# Mutating a nanobody against an excisionase family DNA binding protein

The target is an excisionase family DNA binding protein from Haloactinospora alba.

Target sequence: MSIPHSWPAPLLRPGDVAEVFGVTTSTVNVWVREGRLSPVVVTPGGHRRFLPDDVHTLLAAIHHQDGGGQA

Starting nanobody, numbered sequentially like the target: QVQLQESGGGLVQPGGSLRLSCAASGSISHRKSQGWYRQPPGKQREWVATIIRRGYVFYADSVKGRFAISRDNAKNTVYLQMNDLKPEDTAVYYCNAIRGGRHSWGQGTQVTVSS

Co-folded model of the target and the binder:
């Protein structure tokens, strides 16, 4: 009996997160440093991975008040 | 430069459905996120839904479970299926595409939900 995939098969890369928000990966790195977004995994090479649900939460929070554009 | 054209808007009753389409011309818009925003009367434009190249989709809480975004890459077209429409969904709907941090917008299509 195989163990079900519970994580991390549908993880987002920093570039995917940047694409969601229309920003650069540098901006995503700032958000991680500020604690606005936390990676669920950091690979041995230092590459961050993110849960789609965490990205959704941030996306909803950023867009809730400003009518849709970044900055 | 990408040109985007929305279609499919109209007048519907509460509880009804509409499907919006957003066609990209010139096939030069491709590698970035696409999405839908809306501007209700007298309010600022607000985010509705986003789809990215790897197929992940994201929705504003106000439309989650009622709206579905999809993309047909062969046709360079993004769709927004809107179900269980409410008067609060009345707005001009804009599709957008983001490339290099810059948004490109269509001219908008009116959706009016009214009895």
């Amino acid at each position: 009996m195989s163990i079900p995939h519970s994580w991390p098969a549908p993880l987002l890369r920093p570039g995917d997160v940047a694409e969601v928000f229309g920003v650069t990966t540098s901006t995503v790195n700032v958000w991680v440093r500020e604690g606005r977004l936390s990676p669920v995994v950091v690979t041995p090479g230092g590459h961050r991975r993110f849960l789609p649900d965490d990205v959704h939460t941030l996306l909803a929070a950023i867009h809730h008040q400003d009518g849709g554009g970044q900055a | 430069q990408v040109q985007l054209q929305e279609s499919g808007g109209g007048l519907v009753q509460p509880g009804g459905s509409l499907r919006l389409s957003c066609a990209a011309s010139g096939s030069i818009s491709h590698r970035k996120s696409q999405g839908w925003y809306r501007q209700p009367p007298g309010k600022q434009r607000e985010w509705v839904a986003t789809i990215i190249r790897r197929g992940y989709v994201f929705y504003a809480d106000s439309v989650k479970g009622r709206f579905a975004i999809s993309r047909d890459n062969a046709k360079n077209t993004v769709y927004l299926q809107m179900n269980d429409l409410k008067p609060e969904d009345t707005a001009v709907y804009y599709c957008n595409a983001i490339r290099g941090g810059r948004h490109s917008w269509g001219q908008g299509t009116q959706v009016t939900v009214s009895s």

Every structure and effect described here is a computational prediction, with no laboratory measurement behind it.

## Tyr56 to His and Ile98 to Leu

With Tyr56 to His in CDR2 and Ile98 to Leu in CDR3, predicted binding goes up from the starting design. The binder's smaller His56 still hydrogen bonds to the backbone of target Pro10 and rests against Leu12, but gives up Leu11 and Pro52. Leu98 keeps the contact with target Gly22 and adds Phe21. That hydrophobic contact may outweigh the losses, although neither mutation is isolated. This variant becomes the running best.

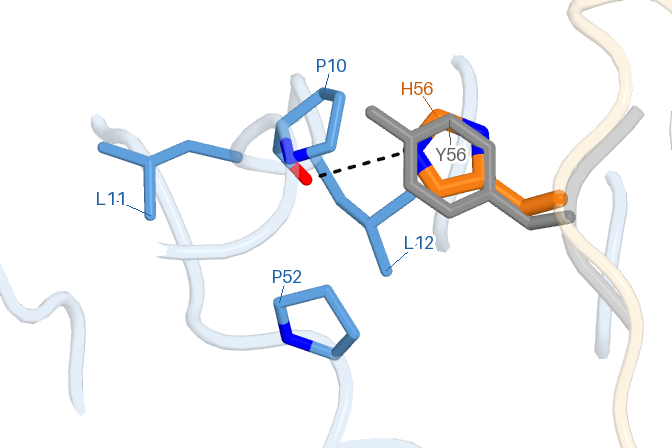
Tyr56 to His, with the old side chain gray, the new one orange, and target Pro10, Leu11, Leu12 and Pro52 blue. Only one of the repeated predictions is pictured each time, with dashes for its possible hydrogen bonds; only those that persist from model to model count as bonds in the text.

## Lys32 to Arg and Arg54 to Ile

Against the running best, Lys32 to Arg with Arg54 to Ile loses heavily on predicted binding. The variant cannot be placed reliably on the target. Lys32 only grazes target Glu19, whereas Arg54 forms a salt bridge with target Asp16. Isoleucine cannot pair with that charge, which may contribute to the loss.

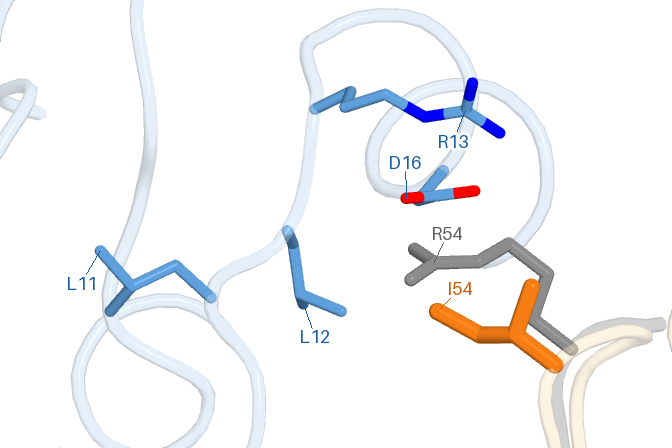
Arg54 to Ile beside target Leu11, Leu12, Arg13 and Asp16.

## Ser33 to Trp, Arg54 to Tyr and Tyr59 to Ala

Following Ser33 to Trp, Arg54 to Tyr and Tyr59 to Ala, the nanobody is expected to bind far less tightly. No dependable complex emerges. The small Ser33 hydrogen bonds to the backbone of target Glu19, so tryptophan may not fit there. The Arg54 salt bridge is also removed.

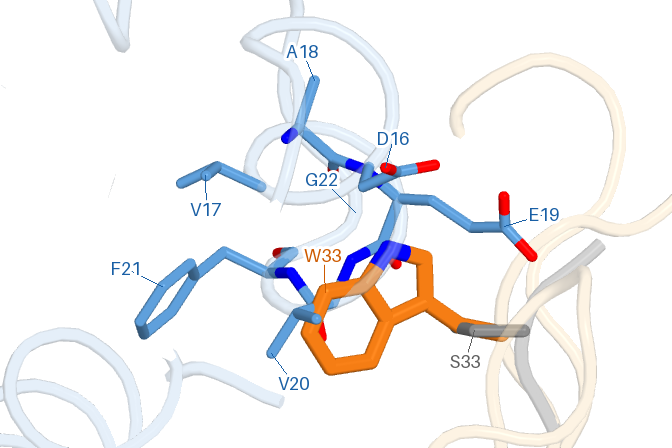
Ser33 to Trp, overlaid on the earlier design's pose, with target Asp16 through Gly22.

## Ser33 to Trp, Tyr59 to Phe and Gly101 to Asp

The binder with Ser33 to Trp, Tyr59 to Phe and Gly101 to Asp is predicted to fall far short of the running best. Its placement is uncertain even with Arg54 intact, adding suspicion to Trp33. However, replacing the flexible Gly101 could also disturb its backbone hydrogen bond with target Gly22.

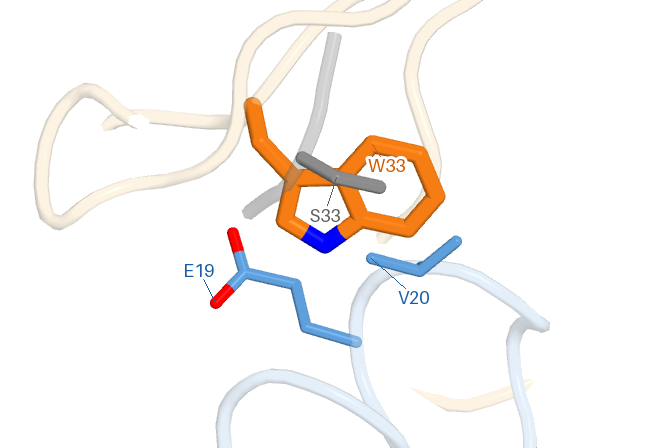
Ser33 to Trp beside target Glu19 and Val20.

## Lys32 to Arg, Arg54 to Ile and Tyr59 to Ser

For Lys32 to Arg, Arg54 to Ile and Tyr59 to Ser, computed binding deteriorates. Arg32 remains peripheral, Ser59 preserves a backbone hydrogen bond to target His56, and the binder's own His56 gains contact with target Pro52. Ile54 touches target Asp16 but loses the salt bridge and the contact with Arg13. The bridge therefore seems worth more than relief from the nearby positive charge of target Arg13.

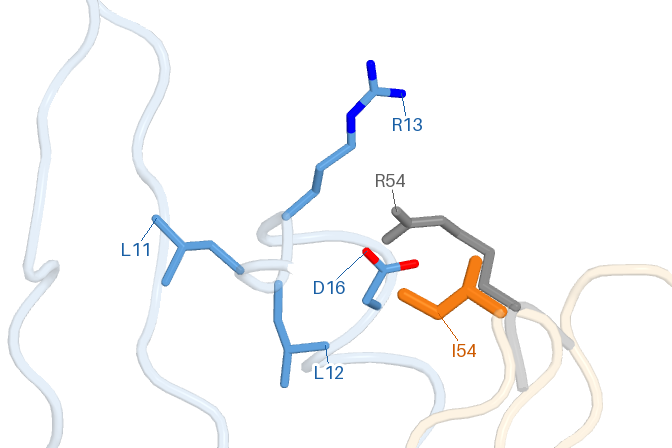
Arg54 to Ile with target Leu11, Leu12, Arg13 and Asp16.

## Ser33 to Ala

Once Ser33 to Ala is introduced, the modelled interaction persists essentially unaltered. Alanine still sits against target Glu19 but cannot make serine's side-chain hydrogen bond. Either that bond matters little, or a new one between binder Lys64 and target His56 compensates. The running best keeps serine.

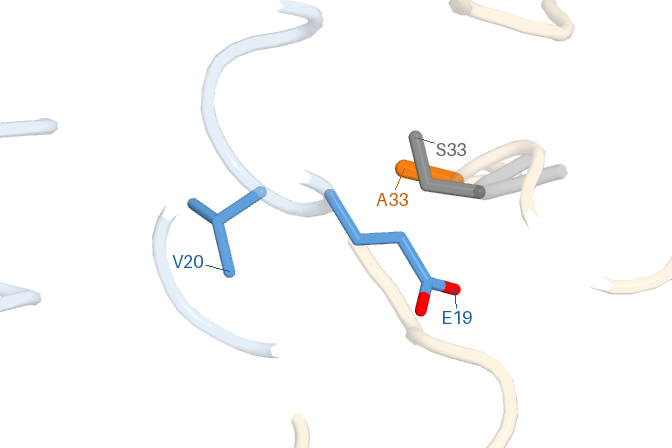
Ser33 to Ala beside target Glu19 and Val20.

## Ser33 to Ala, Tyr59 to Leu and Gly100 to Leu

With Ser33 to Ala, Tyr59 to Leu and Gly100 to Leu, predicted binding goes up. Ala33 stays against target Glu19, and binder Leu59 retains the backbone bond to target His56. Where Gly100 only brushes target Gly22, Leu100 forms a hydrogen bond between the two backbones. Leucine is less flexible than glycine and may steady CDR3 in a shape that suits this target loop. All three mutations are carried forward.

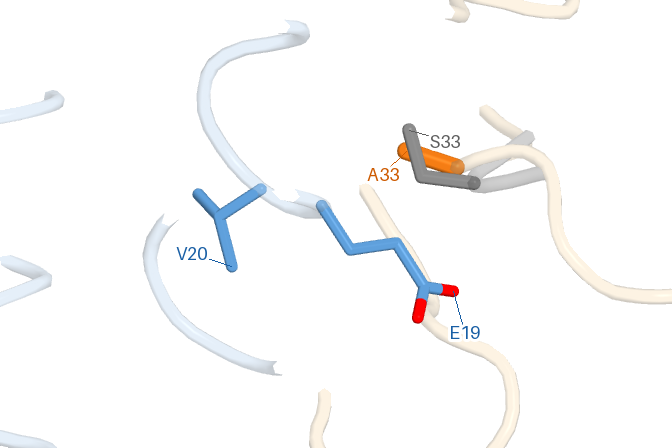
Ser33 to Ala with target Glu19 and Val20.

## Ser29 to Phe

Against the running best, Ser29 to Phe roughly ties on predicted binding. Neither residue makes a lasting target contact from this CDR1 position, so the ring apparently has nothing to engage. The mutation is not kept.

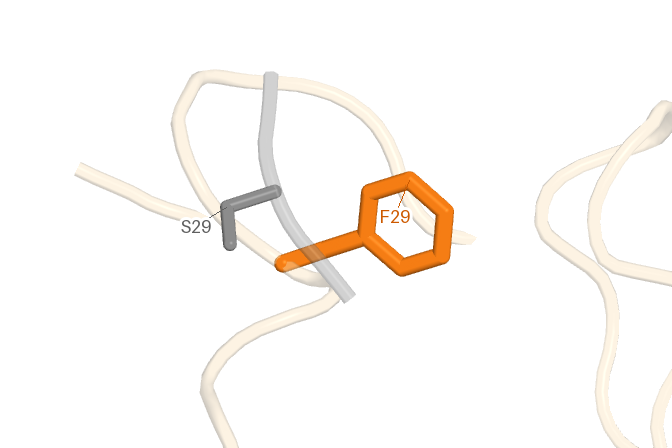
Ser29 to Phe, with the old binder overlaid on the new pose and no target residue near enough to draw.

## Leu98 to Val

Following Leu98 to Val, the nanobody is expected to bind far less tightly. Leucine lies against target Gly22, while valine makes no consistent contact. New contacts from binder Trp47 to target Ala60 and from binder Lys64 to target His56 do not compensate. Valine is also hydrophobic but one carbon shorter, suggesting that reach matters here.

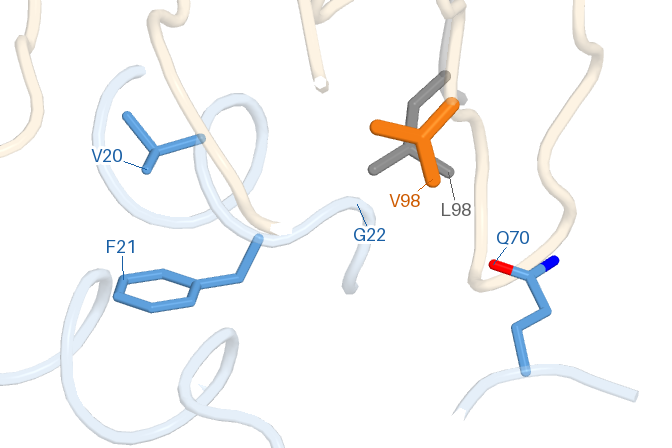
Leu98 to Val beside target Val20, Phe21, Gly22 and Gln70.

## Leu100 to His and Gly101 to Leu

The binder with Leu100 to His and Gly101 to Leu is predicted to underperform the running best. Both backbone bonds to target Gly22 survive, and Leu101 even adds contact with target Val23, so the contacts do not explain the decline.

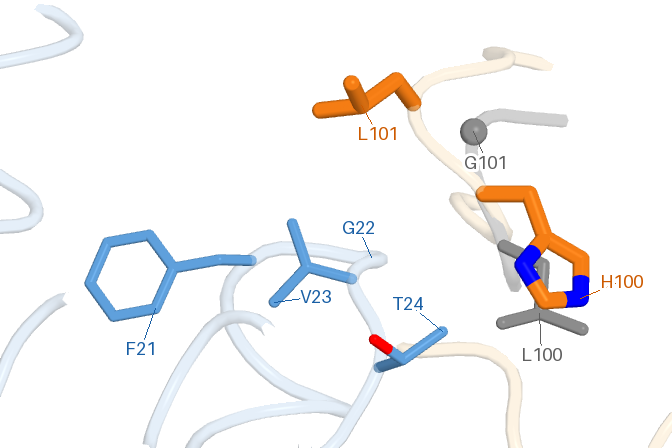
Leu100 to His and Gly101 to Leu beside target Phe21 through Thr24.

## Leu59 to Tyr

For Leu59 to Tyr, computed binding is about unchanged, and leucine stays. Either residue bonds to target His56 through its backbone, which probably explains the tolerance. Since this reversion and Ser33 to Ala alone are both neutral, Gly100 to Leu is the likeliest source of the gain in their shared variant.

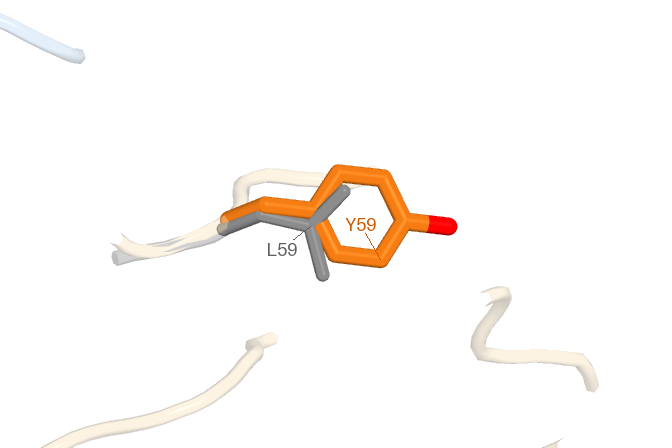
Leu59 to Tyr, with no target residue near enough to draw.

## Leu98 to Val and Arg99 to Glu

Once Leu98 to Val and Arg99 to Glu are introduced, the modelled interaction weakens sharply. Val98 does touch target Gly22 this time, but Leu100 loses its backbone bond there, and Glu99 lacks arginine's faint contact. Valine alone already causes a large drop, so the effect of the charge reversal is unclear.

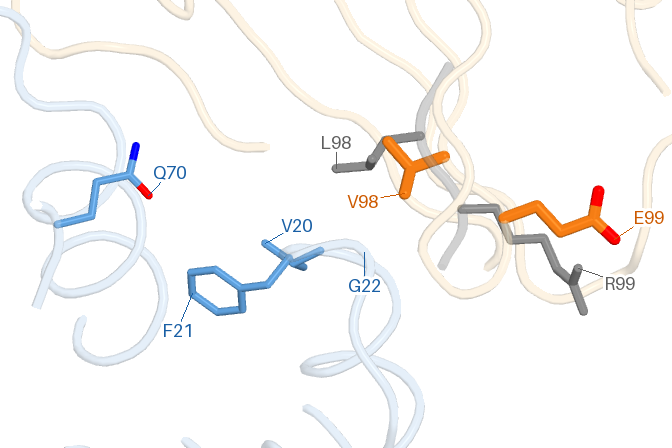
Leu98 to Val and Arg99 to Glu beside target Val20, Phe21, Gly22 and Gln70.

## Lys32 to Ser

With Lys32 to Ser, predicted binding goes up. Both residues merely skim target Glu19, so the contacts offer no explanation, although a smaller side chain might let CDR1 settle more comfortably. Ser32 joins the running best.

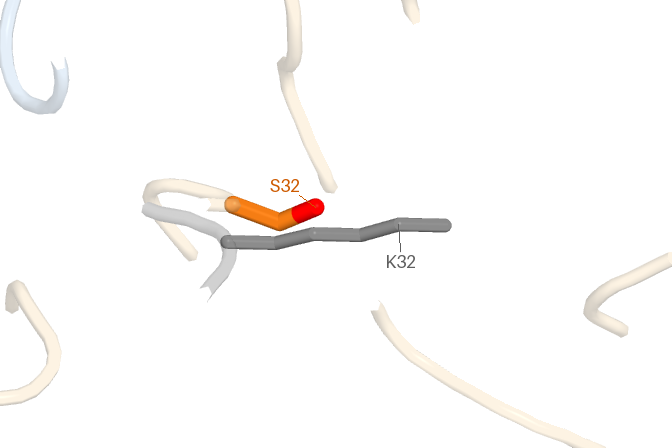
Lys32 to Ser, with no target residue near enough to draw.

## Arg31 to Phe and Gly101 to Ser

Against the running best, Arg31 to Phe with Gly101 to Ser loses heavily on predicted binding, and no trustworthy arrangement is found. Arg31 hardly meets target Glu19, while Gly101 bonds to the backbone of target Gly22. Every variant replacing Gly101 fares worse, hinting that its backbone freedom matters, but each also carries other mutations.

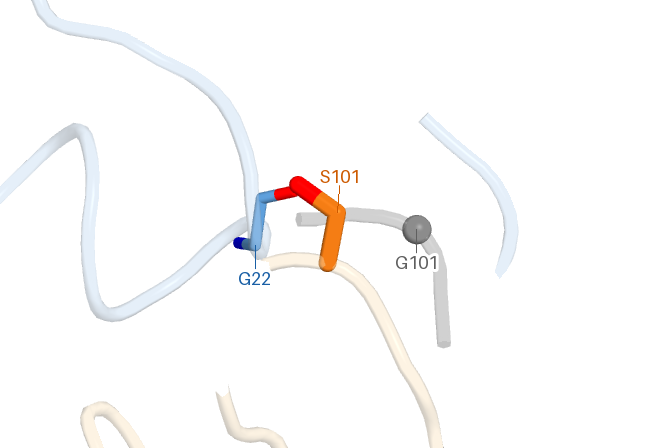
Gly101 to Ser, overlaid on the earlier design's pose, with target Gly22.

## Arg31 to Leu, Arg53 to Leu and Leu98 to Ile

Following Arg31 to Leu, Arg53 to Leu and Leu98 to Ile, the nanobody is expected to bind far less tightly. Leu31 makes no stable contact, but Leu53, Ser32 and Ala33 gain interactions with target Glu19, and Arg54 bonds to the backbone of target Leu11. Meanwhile, Ile98 loses target Phe21, and Leu100 and Gly101 lose their bonds to target Gly22. The gains apparently cannot make up for loosening CDR3.

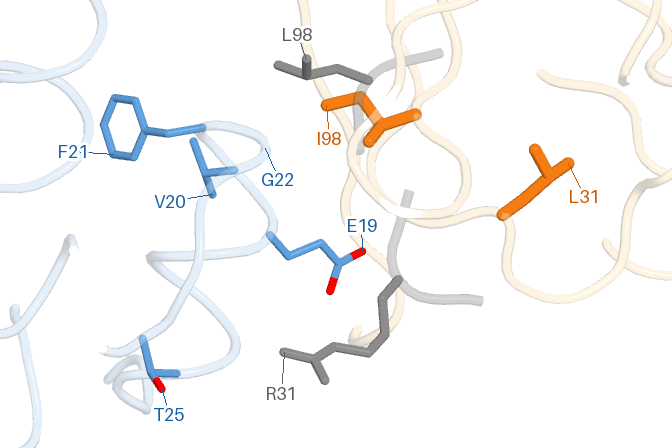
Leu98 to Ile and Arg31 to Leu with target Glu19 through Gly22 and Thr25.

## Ile52 to Asn and His56 to Trp

The binder with Ile52 to Asn and His56 to Trp is predicted to trail the running best by a wide margin, and its docking is unresolved. Ile52 nestles against target Asp16, Glu19 and Val20, where polar asparagine may pack poorly. Tryptophan may also crowd target Pro10 and Leu12.

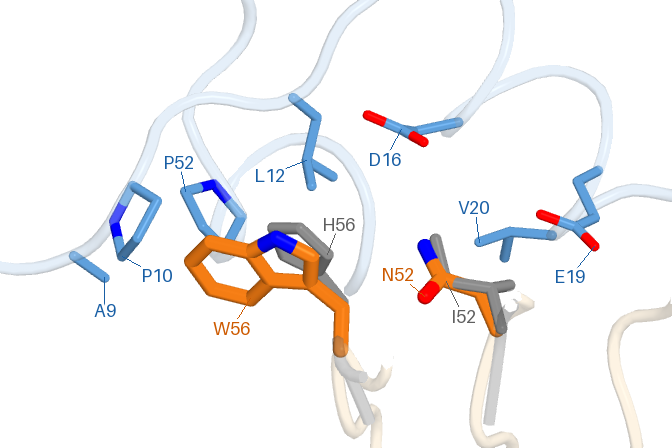
Ile52 to Asn and His56 to Trp with target residues including Pro10, Leu12, Asp16, Glu19 and Val20.

## Ala33 to Ile and Arg99 to Leu

For Ala33 to Ile and Arg99 to Leu, computed binding deteriorates greatly, leaving no reliable structure to inspect. Ala33 fits against target Glu19 and Val20, while Arg99 scarcely reaches target Gly22. Crowding at position 33 would agree with the Trp33 variants, though Leu99 may contribute.

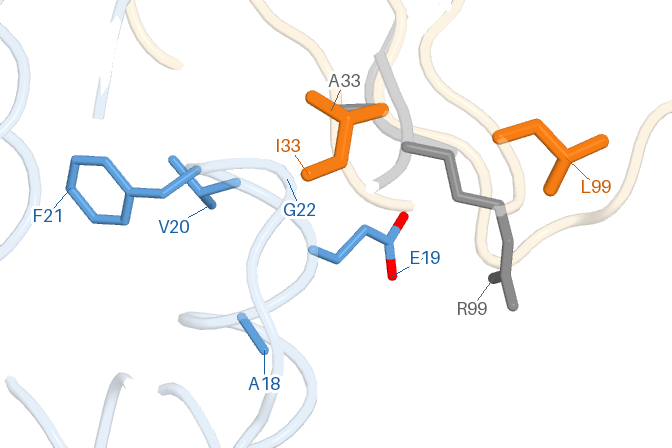
Ala33 to Ile and Arg99 to Leu, overlaid on the earlier design's pose, with target Ala18 through Gly22.

## The final design and what the predictions favor

The overall best is the Lys32 to Ser variant, which also carries Ser33 to Ala, Tyr56 to His, Tyr59 to Leu, Ile98 to Leu and Gly100 to Leu. Its predicted binding is far better than that of the start, and its interface is modelled with moderate confidence.

Final sequence: QVQLQESGGGLVQPGGSLRLSCAASGSISHRSAQGWYRQPPGKQREWVATIIRRGHVFLADSVKGRFAISRDNAKNTVYLQMNDLKPEDTAVYYCNALRLGRHSWGQGTQVTVSS

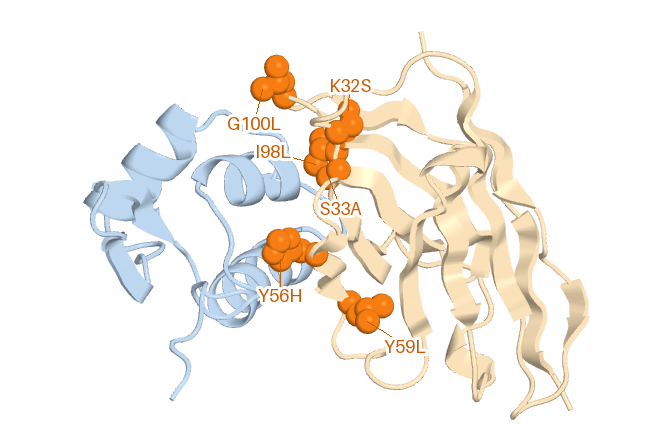
The final complex, with the target pale blue, the binder pale orange and side chains that differ from the start as orange spheres.

The predictions favor a CDR3 that lies along the target loop at Gly22. Leucine at binder position 98 reaches target Phe21 and Gly22, while Leu100 and Gly101 supply backbone hydrogen bonds.

Against the target helix bearing Asp16, Glu19 and Val20, they favor small alanine or serine at binder position 33, hydrophobic Ile52 and positively charged Arg54, with serine at the peripheral position 32. Binder His56 meets target Pro10 and Leu12, and position 59 accepts leucine or tyrosine. The binder's aromatic Tyr37, Trp47 and Phe58 cover the target helix containing Val55, Leu59 and His63, though no mutation tests their importance.

The predictions argue most directly against valine at binder position 98. With less certainty, because these changes come in combinations, they also disfavor bulk at position 33, removing the Arg54 salt bridge, replacing Gly101, and pairing a polar residue at 52 with tryptophan at 56.